# A helical minibinder for 3,4-dihydroxy-2-butanone 4-phosphate synthase

The binder covers a surface made mostly of loops on 3,4-dihydroxy-2-butanone 4-phosphate synthase from Schizosaccharomyces pombe. A helix end and a little strand complete the site, which mixes aromatic, aliphatic and charged side chains.

Target sequence: MLASIEEAVNDFRDGKFLIVLDDETRENEGDLIIAGCKVTTEQMAFLVRHSSGYVCVPMTGERLDSLEIPMMVDNNEDRMRTAYAVTLDYANGTTTGISAHDRALTTRQLANPEVTSPREFNRPGHIVPLRARDGGVLERDGHTEAAVDLCKLAGLPPVGAICELVREEDGLMSRFDDCISFGKKWGIKVITIESLKSYIKGRM

Starting binder, 81 residues: GEEELREAFRQMLREQYRRDHPGEELTEEEVEAMLDIFMAYARGDEARRGELAREFWAEYPELKQEAKQVLGAVRHWLKRR

Backbone model:
């Protein structure tokens, strides 16, 4: 049913998806999450197929600043709001930017510490970077922060890829039971942000 | 108002479709059917949205993925406001 955080981090380190559920009082959603440095074309296609298709890439503020990626909204200071940055595509080796290949490549290059020049990305594009709070899920209990924290726990570059699961039959957001069933069907471990927070607190 | 919101959704839908399918256009019938889904979403009417989505997917199965993607964009656009 729900996996331990230790088991989930092992899968995540190996480049497998996780399903991460947030609080019913927040967004009440399950996101597919994968490490940005690990995502393949085939995994991006899977992600797009089973989600809303609005692929976001959580990352540290440090990474965003180093690539000179500005925020979409100048004063997104509300702790509860998602911190959307200007969209982008990796310039070299992409075509339109929208394909699973192109979005996977863009995501991997955002996660690639050897990619340091802001000029390697075209703006706007089809990947939506998100600015994670420096304090992670303990500061803000969102999927943005969860993705970055999972990368850090896995020892991977702190850049993830996320997208909310939707129900196949009607496109509504998948809820707890839908996410559990999906995880069972595809062999994808399911965790909660609360479990992740508890795990992180226990290590302090 | 609702008419302004519907027009915003129409522009998002047409722009995304043209970008993803150069040289192609959705018919007015296809556009209006998708906008009905998006407006039901914006109103929080889950039952109506589900009903409209199922009808749309039965009528236009080839547009299912496009409708899902545009609804995702609509959702995130509403969250930014």
């Amino acid at each position: 049913m729900l996996a331990s955080i230790e088991e989930a981090v092992n899968d995540f380190r190996d480049g497998k998806f996780l399903i991460v559920l947030d609080d019913e009082t927040r967004e009440n959603e399950g996101d597919l999450i994968i490490a940005g440095c690990k995502v393949t074309t085939e995994q991006m296609a899977f992600l797009v197929r089973h989600s809303s298709g609005y692929v976001c890439v959580p990352m540290t503020g440090e990474r965003l600043d180093s690539l000179e990626i500005p925020m979409m909204v100048d004063n997104n200071e509300d702790r509860m709001r998602t911190a959307y940055a200007v969209t982008l595509d990796y310039a070299n080796g992409t075509t339109t930017g929208i394909s699973a290949h192109d979005r996977a490549l863009t995501t991997r290059q955002l996660a690639n510490p050897e990619v340091t020049s802001p000029r390697e990305f075209n703006r706007p594009g089809h990947i939506v970077p998100l600015r994670a709070r420096d304090g992670g899920v303990l500061e803000r209990d969102g999927h943005t922060e969860a993705a970055v924290d999972l990368c850090k726990l896995a020892g991977l570059p702190p850049v993830g890829a996320i997208c909310e699961l939707v129900r196949e039959e009607d496109g509504l957001m998948s809820r707890f039971d839908d996410c559990i069933s999906f995880g069972k069907k595809w062999g994808i471990k399911v965790i909660t942000i609360e479990s992740l927070k508890s795990y992180i607190k226990g290590r302090m | 108002g609702e008419e302004e919101l519907r027009e915003a959704f129409r522009q998002m839908l047409r722009e995304q479709y043209r970008r993803d399918h150069p040289g192609e256009e959705l018919t007015e019938e296809e556009v209006e059917a998708m906008l009905d889904i998006f407006m039901a979403y914006a109103r929080g009417d889950e039952a109506r949205r589900g009903e409209l989505a199922r009808e749309f997917w039965a009528e236009y199965p080839e547009l299912k993925q496009e409708a899902k993607q545009v609804l995702g964009a609509v959702r995130h656009w509403l969250k930014r406001r």

All structures and binding outcomes here are computational estimates, and none has been measured. Each variant is built on the incumbent, the best design so far, and is ranked against it. Mutations are always in the binder. The first incumbent is the starting design, which cannot be placed reliably on the target.

## Binder helices 1, 3 and 4

Combining D20->W in helix 1 with K64->Y and K79->M in helix 4 leaves predicted affinity as poor as before. Charged side chains give way to more hydrophobic ones, but the binder still has no dependable placement from which to read contacts. The mutations are dropped.

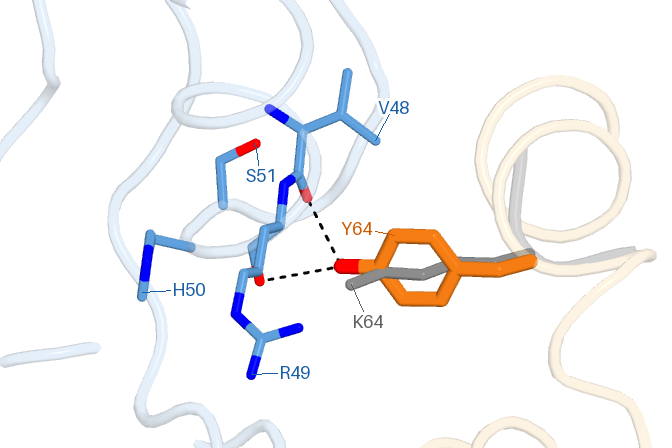
K64->Y near target V48, R49, H50 and S51, with the old binder laid onto the new pose, the old side chain gray, the new one orange and target residues blue. Dashes in these pictures mark polar contacts in a single prediction; only those that persist from model to model count as bonds in the text.

With R49->L and G50->R in helix 3 and K79->Y in helix 4, predicted affinity stays equally low. Moving a positive charge along by one residue and adding hydrophobic bulk does not settle the pose, so the start remains the incumbent.

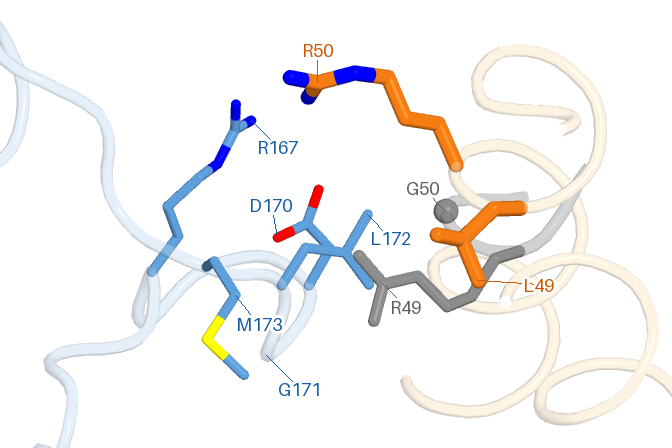
R49->L and G50->R beside target R167, D170, G171, L172 and M173.

R49->F alone also leaves predicted affinity unchanged. An aromatic ring in place of this helix 3 arginine is not enough to define a binding mode, and it is not kept.

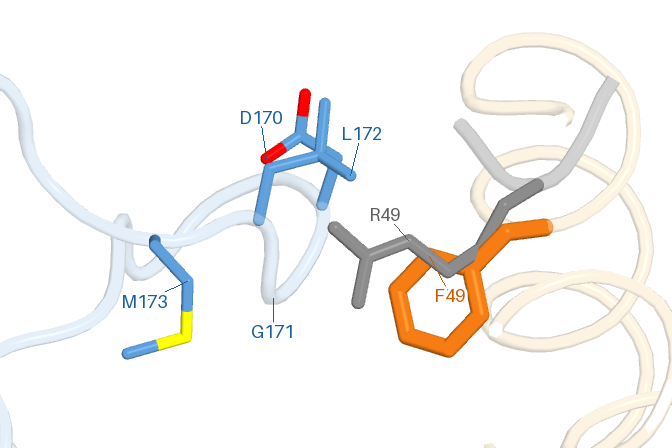
R49->F with target D170, G171, L172 and M173.

## Helix 4 and the surface around target Y54 and Y84

Q69->L, A73->M and R80->Q, made together in helix 4, increase predicted affinity greatly. The binder now takes a well-defined position. Its L69 and M73 lie against target Y54, and the backbone of L69 hydrogen-bonds to that of target S52. Binder Q80 rests on target Y84 and makes a backbone hydrogen bond to target R81.

Positions 69 and 73 are a helical turn apart, so they plausibly form a shared hydrophobic patch for the tyrosine ring, although this variant cannot credit any single mutation. All three pass into the new incumbent.

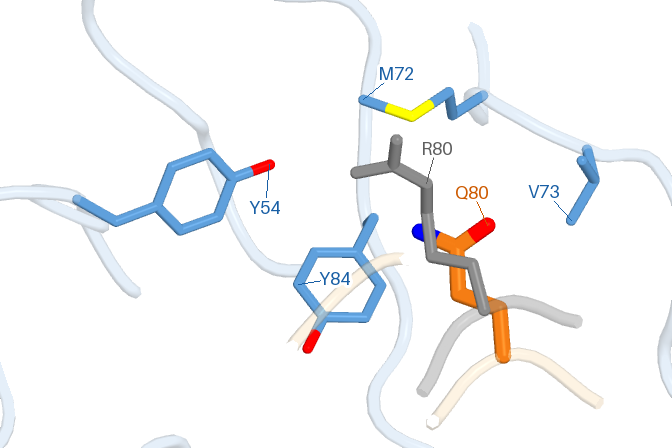
R80->Q with target Y54, M72, V73 and Y84.

After G72->A, predicted affinity is about the same. The glycine only grazes target S52 and Y54, whereas alanine sits against Y54. Elsewhere, binder R49 gains a hydrogen bond to the backbone of target D170, while the losses include the salt bridge from binder K79 to target E27. These changes may offset each other, and glycine stays.

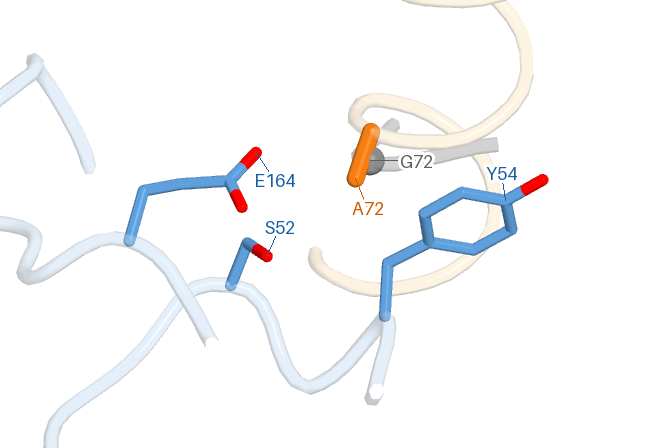
G72->A next to target S52, Y54 and E164.

K68->Y makes predicted affinity fall sharply. The lysine lies against target S52 and hydrogen-bonds to the backbone of target R49 and S51; with tyrosine, the binder's position becomes uncertain. Backbone carbonyls at the end of a helix suit a flexible, positively charged donor, which a rigid ring probably cannot replace. K68 is retained.

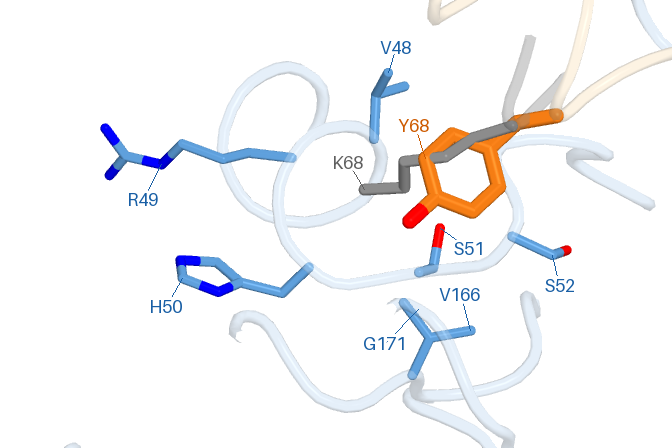
K68->Y among target V48, R49, H50, S51, S52, V166 and G171.

Predicted affinity decreases with K79->R. Arginine keeps the lysine's salt bridge to target E27, adds another to target E29 and makes a backbone hydrogen bond to target R81. However, binder H76 loses its hydrogen bond to target E164, binder R75 leaves target M173, and binder R19 no longer bonds to target G125. The local gains seem to cost more elsewhere, and the incumbent stands.

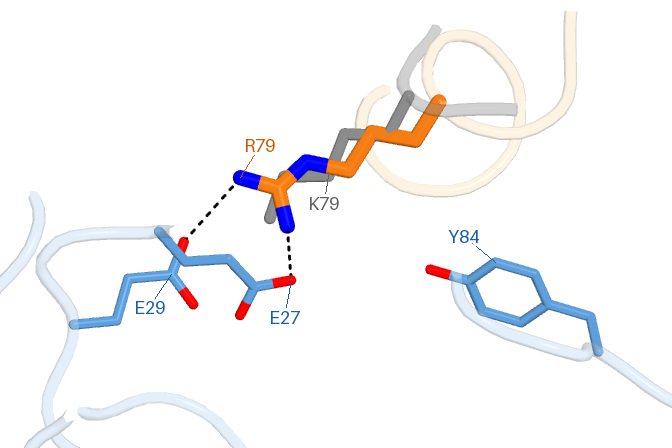
K79->R with target E27, E29 and Y84.

With Q80->Y, predicted affinity falls. Tyrosine still meets target Y84, reaches target M80 and T82, and hydrogen-bonds to target R140, but the backbone bond to target R81 is gone. Farther away, binder R49 and R54 come close to target R175 and R167, respectively. Repulsion between these arginines may outweigh the extra packing, and Q80 remains.

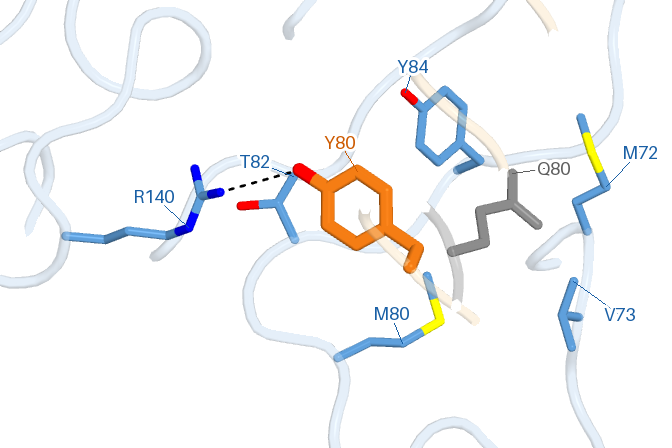
Q80->Y beside target M80, T82, Y84 and R140.

M73->L brings a large decrease in predicted affinity. Methionine lies against target Y54, while the leucine variant has no reliable pose. Both residues are hydrophobic, so shape is the likely issue: an unbranched, flexible chain can adapt to an aromatic ring in ways that a branched one may not. The incumbent keeps M73.

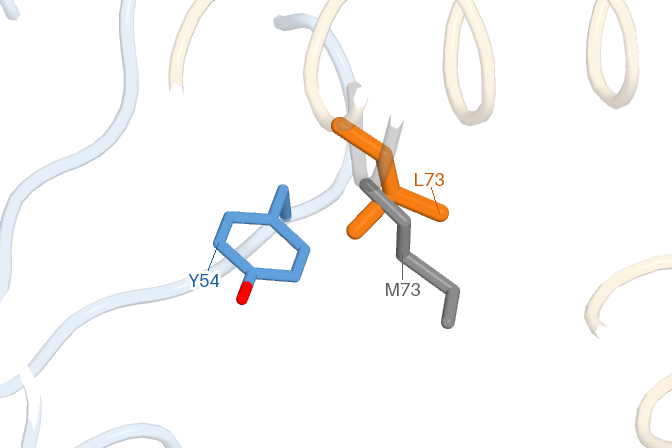
M73->L beside target Y54.

Predicted affinity falls steeply with Q65->Y. Glutamine only brushes target V48 and R49, yet replacing it leaves the complex poorly defined. Losing so light a contact hardly explains the result, though there may be too little room for a ring here. The mutation is discarded.

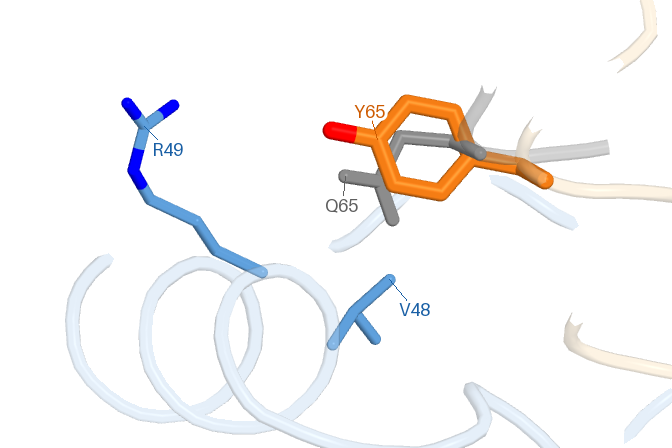
Q65->Y near target V48 and R49.

L69->T decreases predicted affinity. Leucine contacts target Y54 and shares a backbone hydrogen bond with target S52, whereas the threonine variant cannot be placed with confidence. Threonine is shorter, more polar and less suited to a helix, so it could disturb both the packing and the backbone geometry. L69 stays.

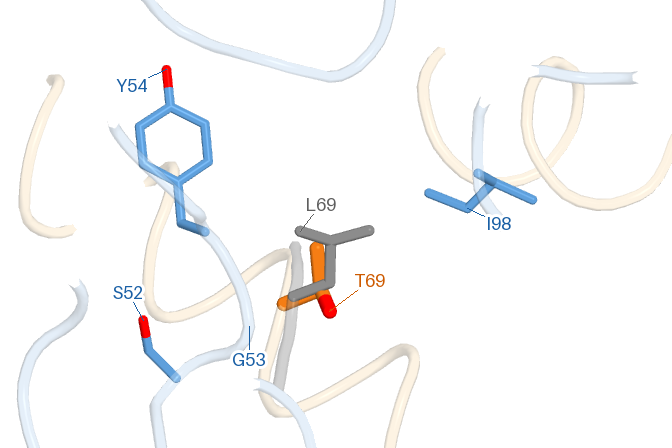
L69->T with target S52, G53, Y54 and I98.

## Helices 3 and 4 along the target's L172 loop

R49->T makes predicted affinity rise sharply, and this variant becomes the incumbent. Threonine lies against target L172 just as arginine does, and binder R75 loses a salt bridge to target E29, so the contacts do not explain the gain.

One possibility is that a small neutral residue avoids repulsion from nearby target R175. Leucine and phenylalanine also remove the charge, without benefit, but those variants lack the incumbent's helix 4 mutations. Either the size of the side chain or the background could account for the difference.

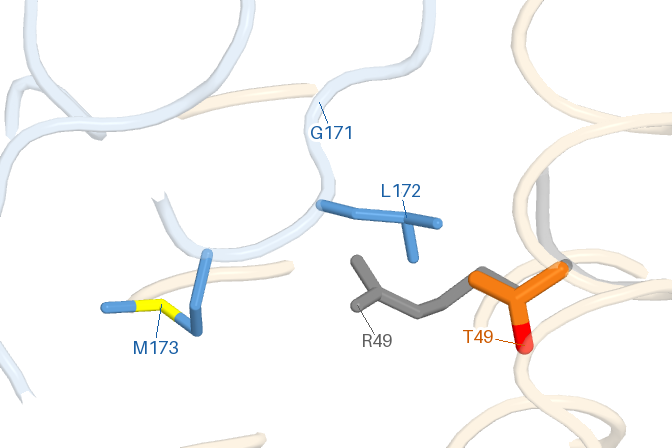
R49->T next to target G171, L172 and M173.

When G50->Y, K68->T and H76->Y are combined, predicted affinity decreases greatly. The binder adopts a different pose. Where G50 hardly meets the target, Y50 lies against target L172 and R175 and bonds to the backbone of M173. Binder T68 touches target S52 and G171 but lacks the lysine's hydrogen bonds. Binder Y76 bonds to target D31 instead of Y84 and E164, and sits among target Y54, C56, L130 and I162.

The new packing apparently does not make up for the old polar contacts, though no single mutation can be blamed. None is carried forward.

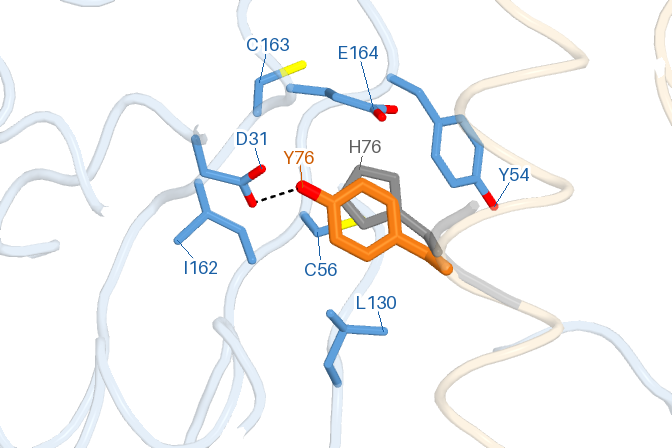
H76->Y with target D31, Y54, C56, L130, I162 and E164, the old binder laid onto the new pose.

## Helix 1 and the target's G125 loop

Predicted affinity holds roughly level with R19->A. The arginine's hydrogen bond to the backbone of target G125 disappears, and alanine only skims target T96 and H126. Binder K79 also loses a salt bridge to target E29. Neither interaction appears to contribute much, but the variant offers no advantage and R19 remains.

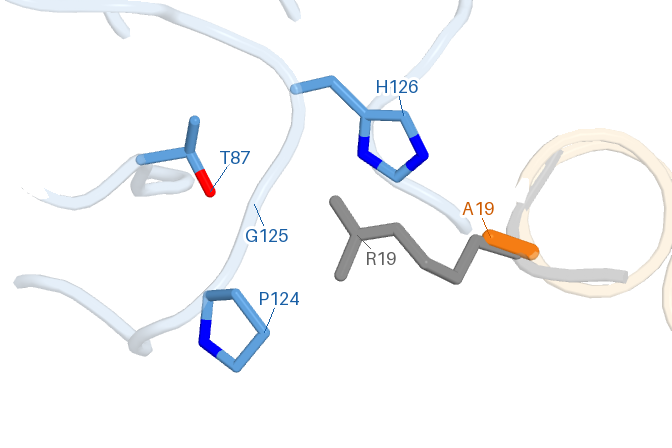
R19->A near target T87, P124, G125 and H126.

## The polar side chains of helix 4

With R75->Q, predicted affinity falls. Glutamine preserves the packing against target M173 but not the hydrogen bond to the backbone of target G171, and binder R54 stops packing against target D170. New contacts from binder H76 and Q80 do not compensate. Arginine's reach or charge probably helps beside this acidic loop, and it is kept.

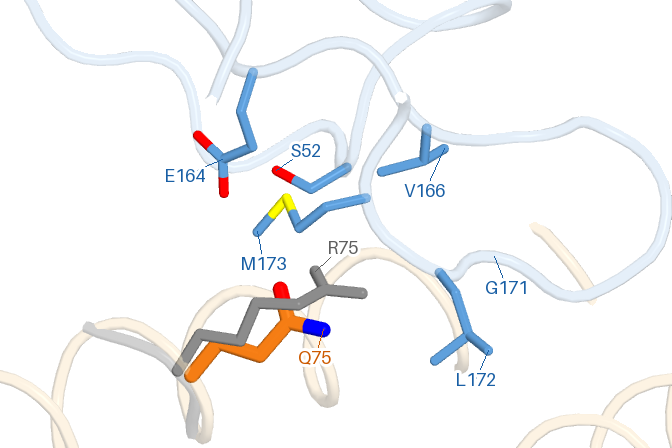
R75->Q among target S52, E164, V166, G171, L172 and M173.

H76->V causes a large fall in predicted affinity. Valine still touches target Y54 and Y84 but cannot form the histidine's hydrogen bonds to target Y84 and E164. Helix 3 is affected too: binder A53 and R54 lose contacts with target D170, and binder W57 loses its bond to the backbone of target E168. This suggests that the position needs hydrogen bonding as well as packing. H76 stays.

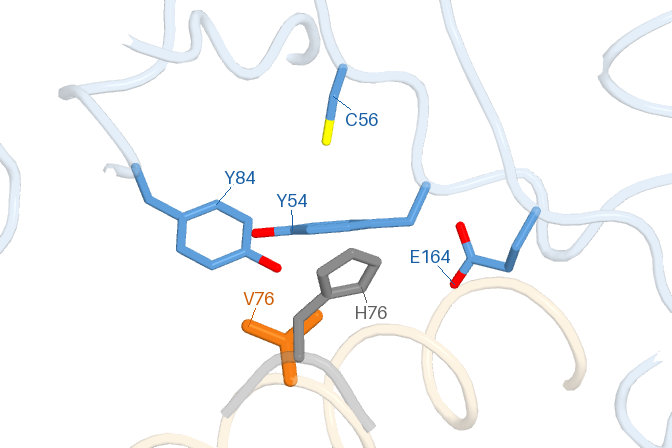
H76->V with target Y54, C56, Y84 and E164.

Q65->E increases predicted affinity slightly and enters the incumbent. Glutamine lightly touches target V48 and R49, and glutamate only V48, so no new contact accounts for the change. Longer-range attraction to target R49 is possible. Unlike tyrosine at this position, glutamate also preserves the original size.

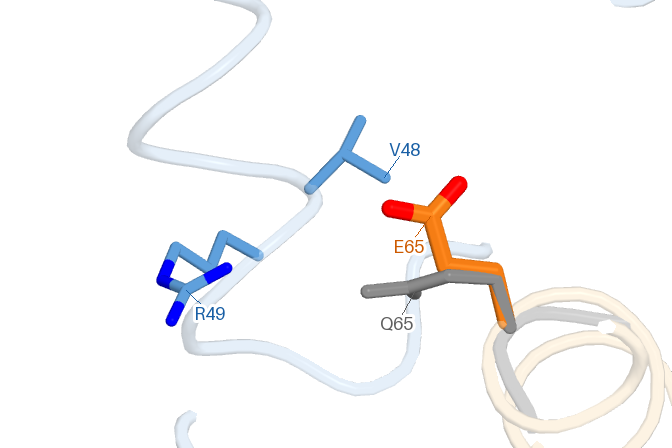
Q65->E beside target V48 and R49.

K64->R leaves predicted affinity essentially unchanged. Both residues form a salt bridge with target E168, but only lysine also bonds to its backbone. Elsewhere, added packing by binder E46 and W57 comes with a close approach of like charges, binder R54 and target R167. Either positive residue appears to serve, and the incumbent keeps lysine.

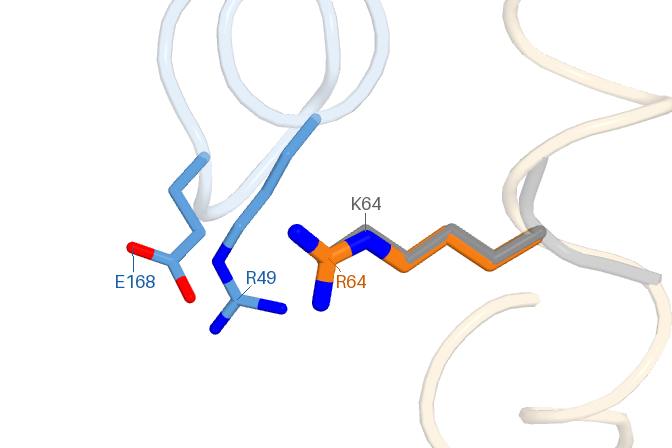
K64->R with target R49 and E168.

## The whole interface

The best design overall carries R49->T, Q65->E, Q69->L, A73->M and R80->Q. Its predicted affinity is far higher than that of the start, and its interface is modelled with confidence.

Final binder: GEEELREAFRQMLREQYRRDHPGEELTEEEVEAMLDIFMAYARGDEARTGELAREFWAEYPELKEEAKLVLGMVRHWLKQR

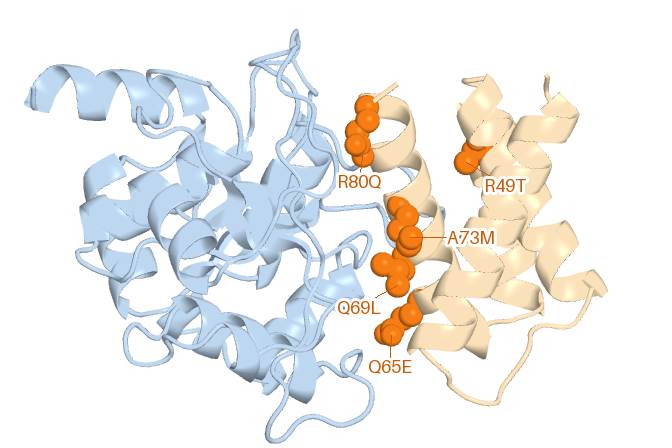
The final complex, with the target pale blue, the binder pale orange and the side chains that differ from the start shown as orange spheres.

The predictions favor an interface carried by binder helix 4, with leucine at 69 and flexible methionine at 73 against target Y54. Around this hydrophobic patch they favor specific polar residues: K68 for the backbone of target R49 and S51, H76 for target Y84 and E164, R75 beside target M173, K79 for target E27 and E29, and Q80 against target Y84.

On helix 3, the predictions prefer small, neutral threonine to arginine at 49, next to target L172, while binder A53, R54 and W57 line the adjoining acidic loop. Binder position 64 accepts lysine or arginine opposite target E168, position 65 slightly prefers glutamate to glutamine, and position 19 tolerates alanine.

The changes to avoid, by these predictions, are tyrosine at binder positions 65, 68 or 80, threonine at 69, glutamine at 75 and valine at 76. Even conservative swaps, to leucine at 73 or arginine at 79, lower predicted affinity, so this surface appears to need a particular side-chain shape as well as suitable chemistry.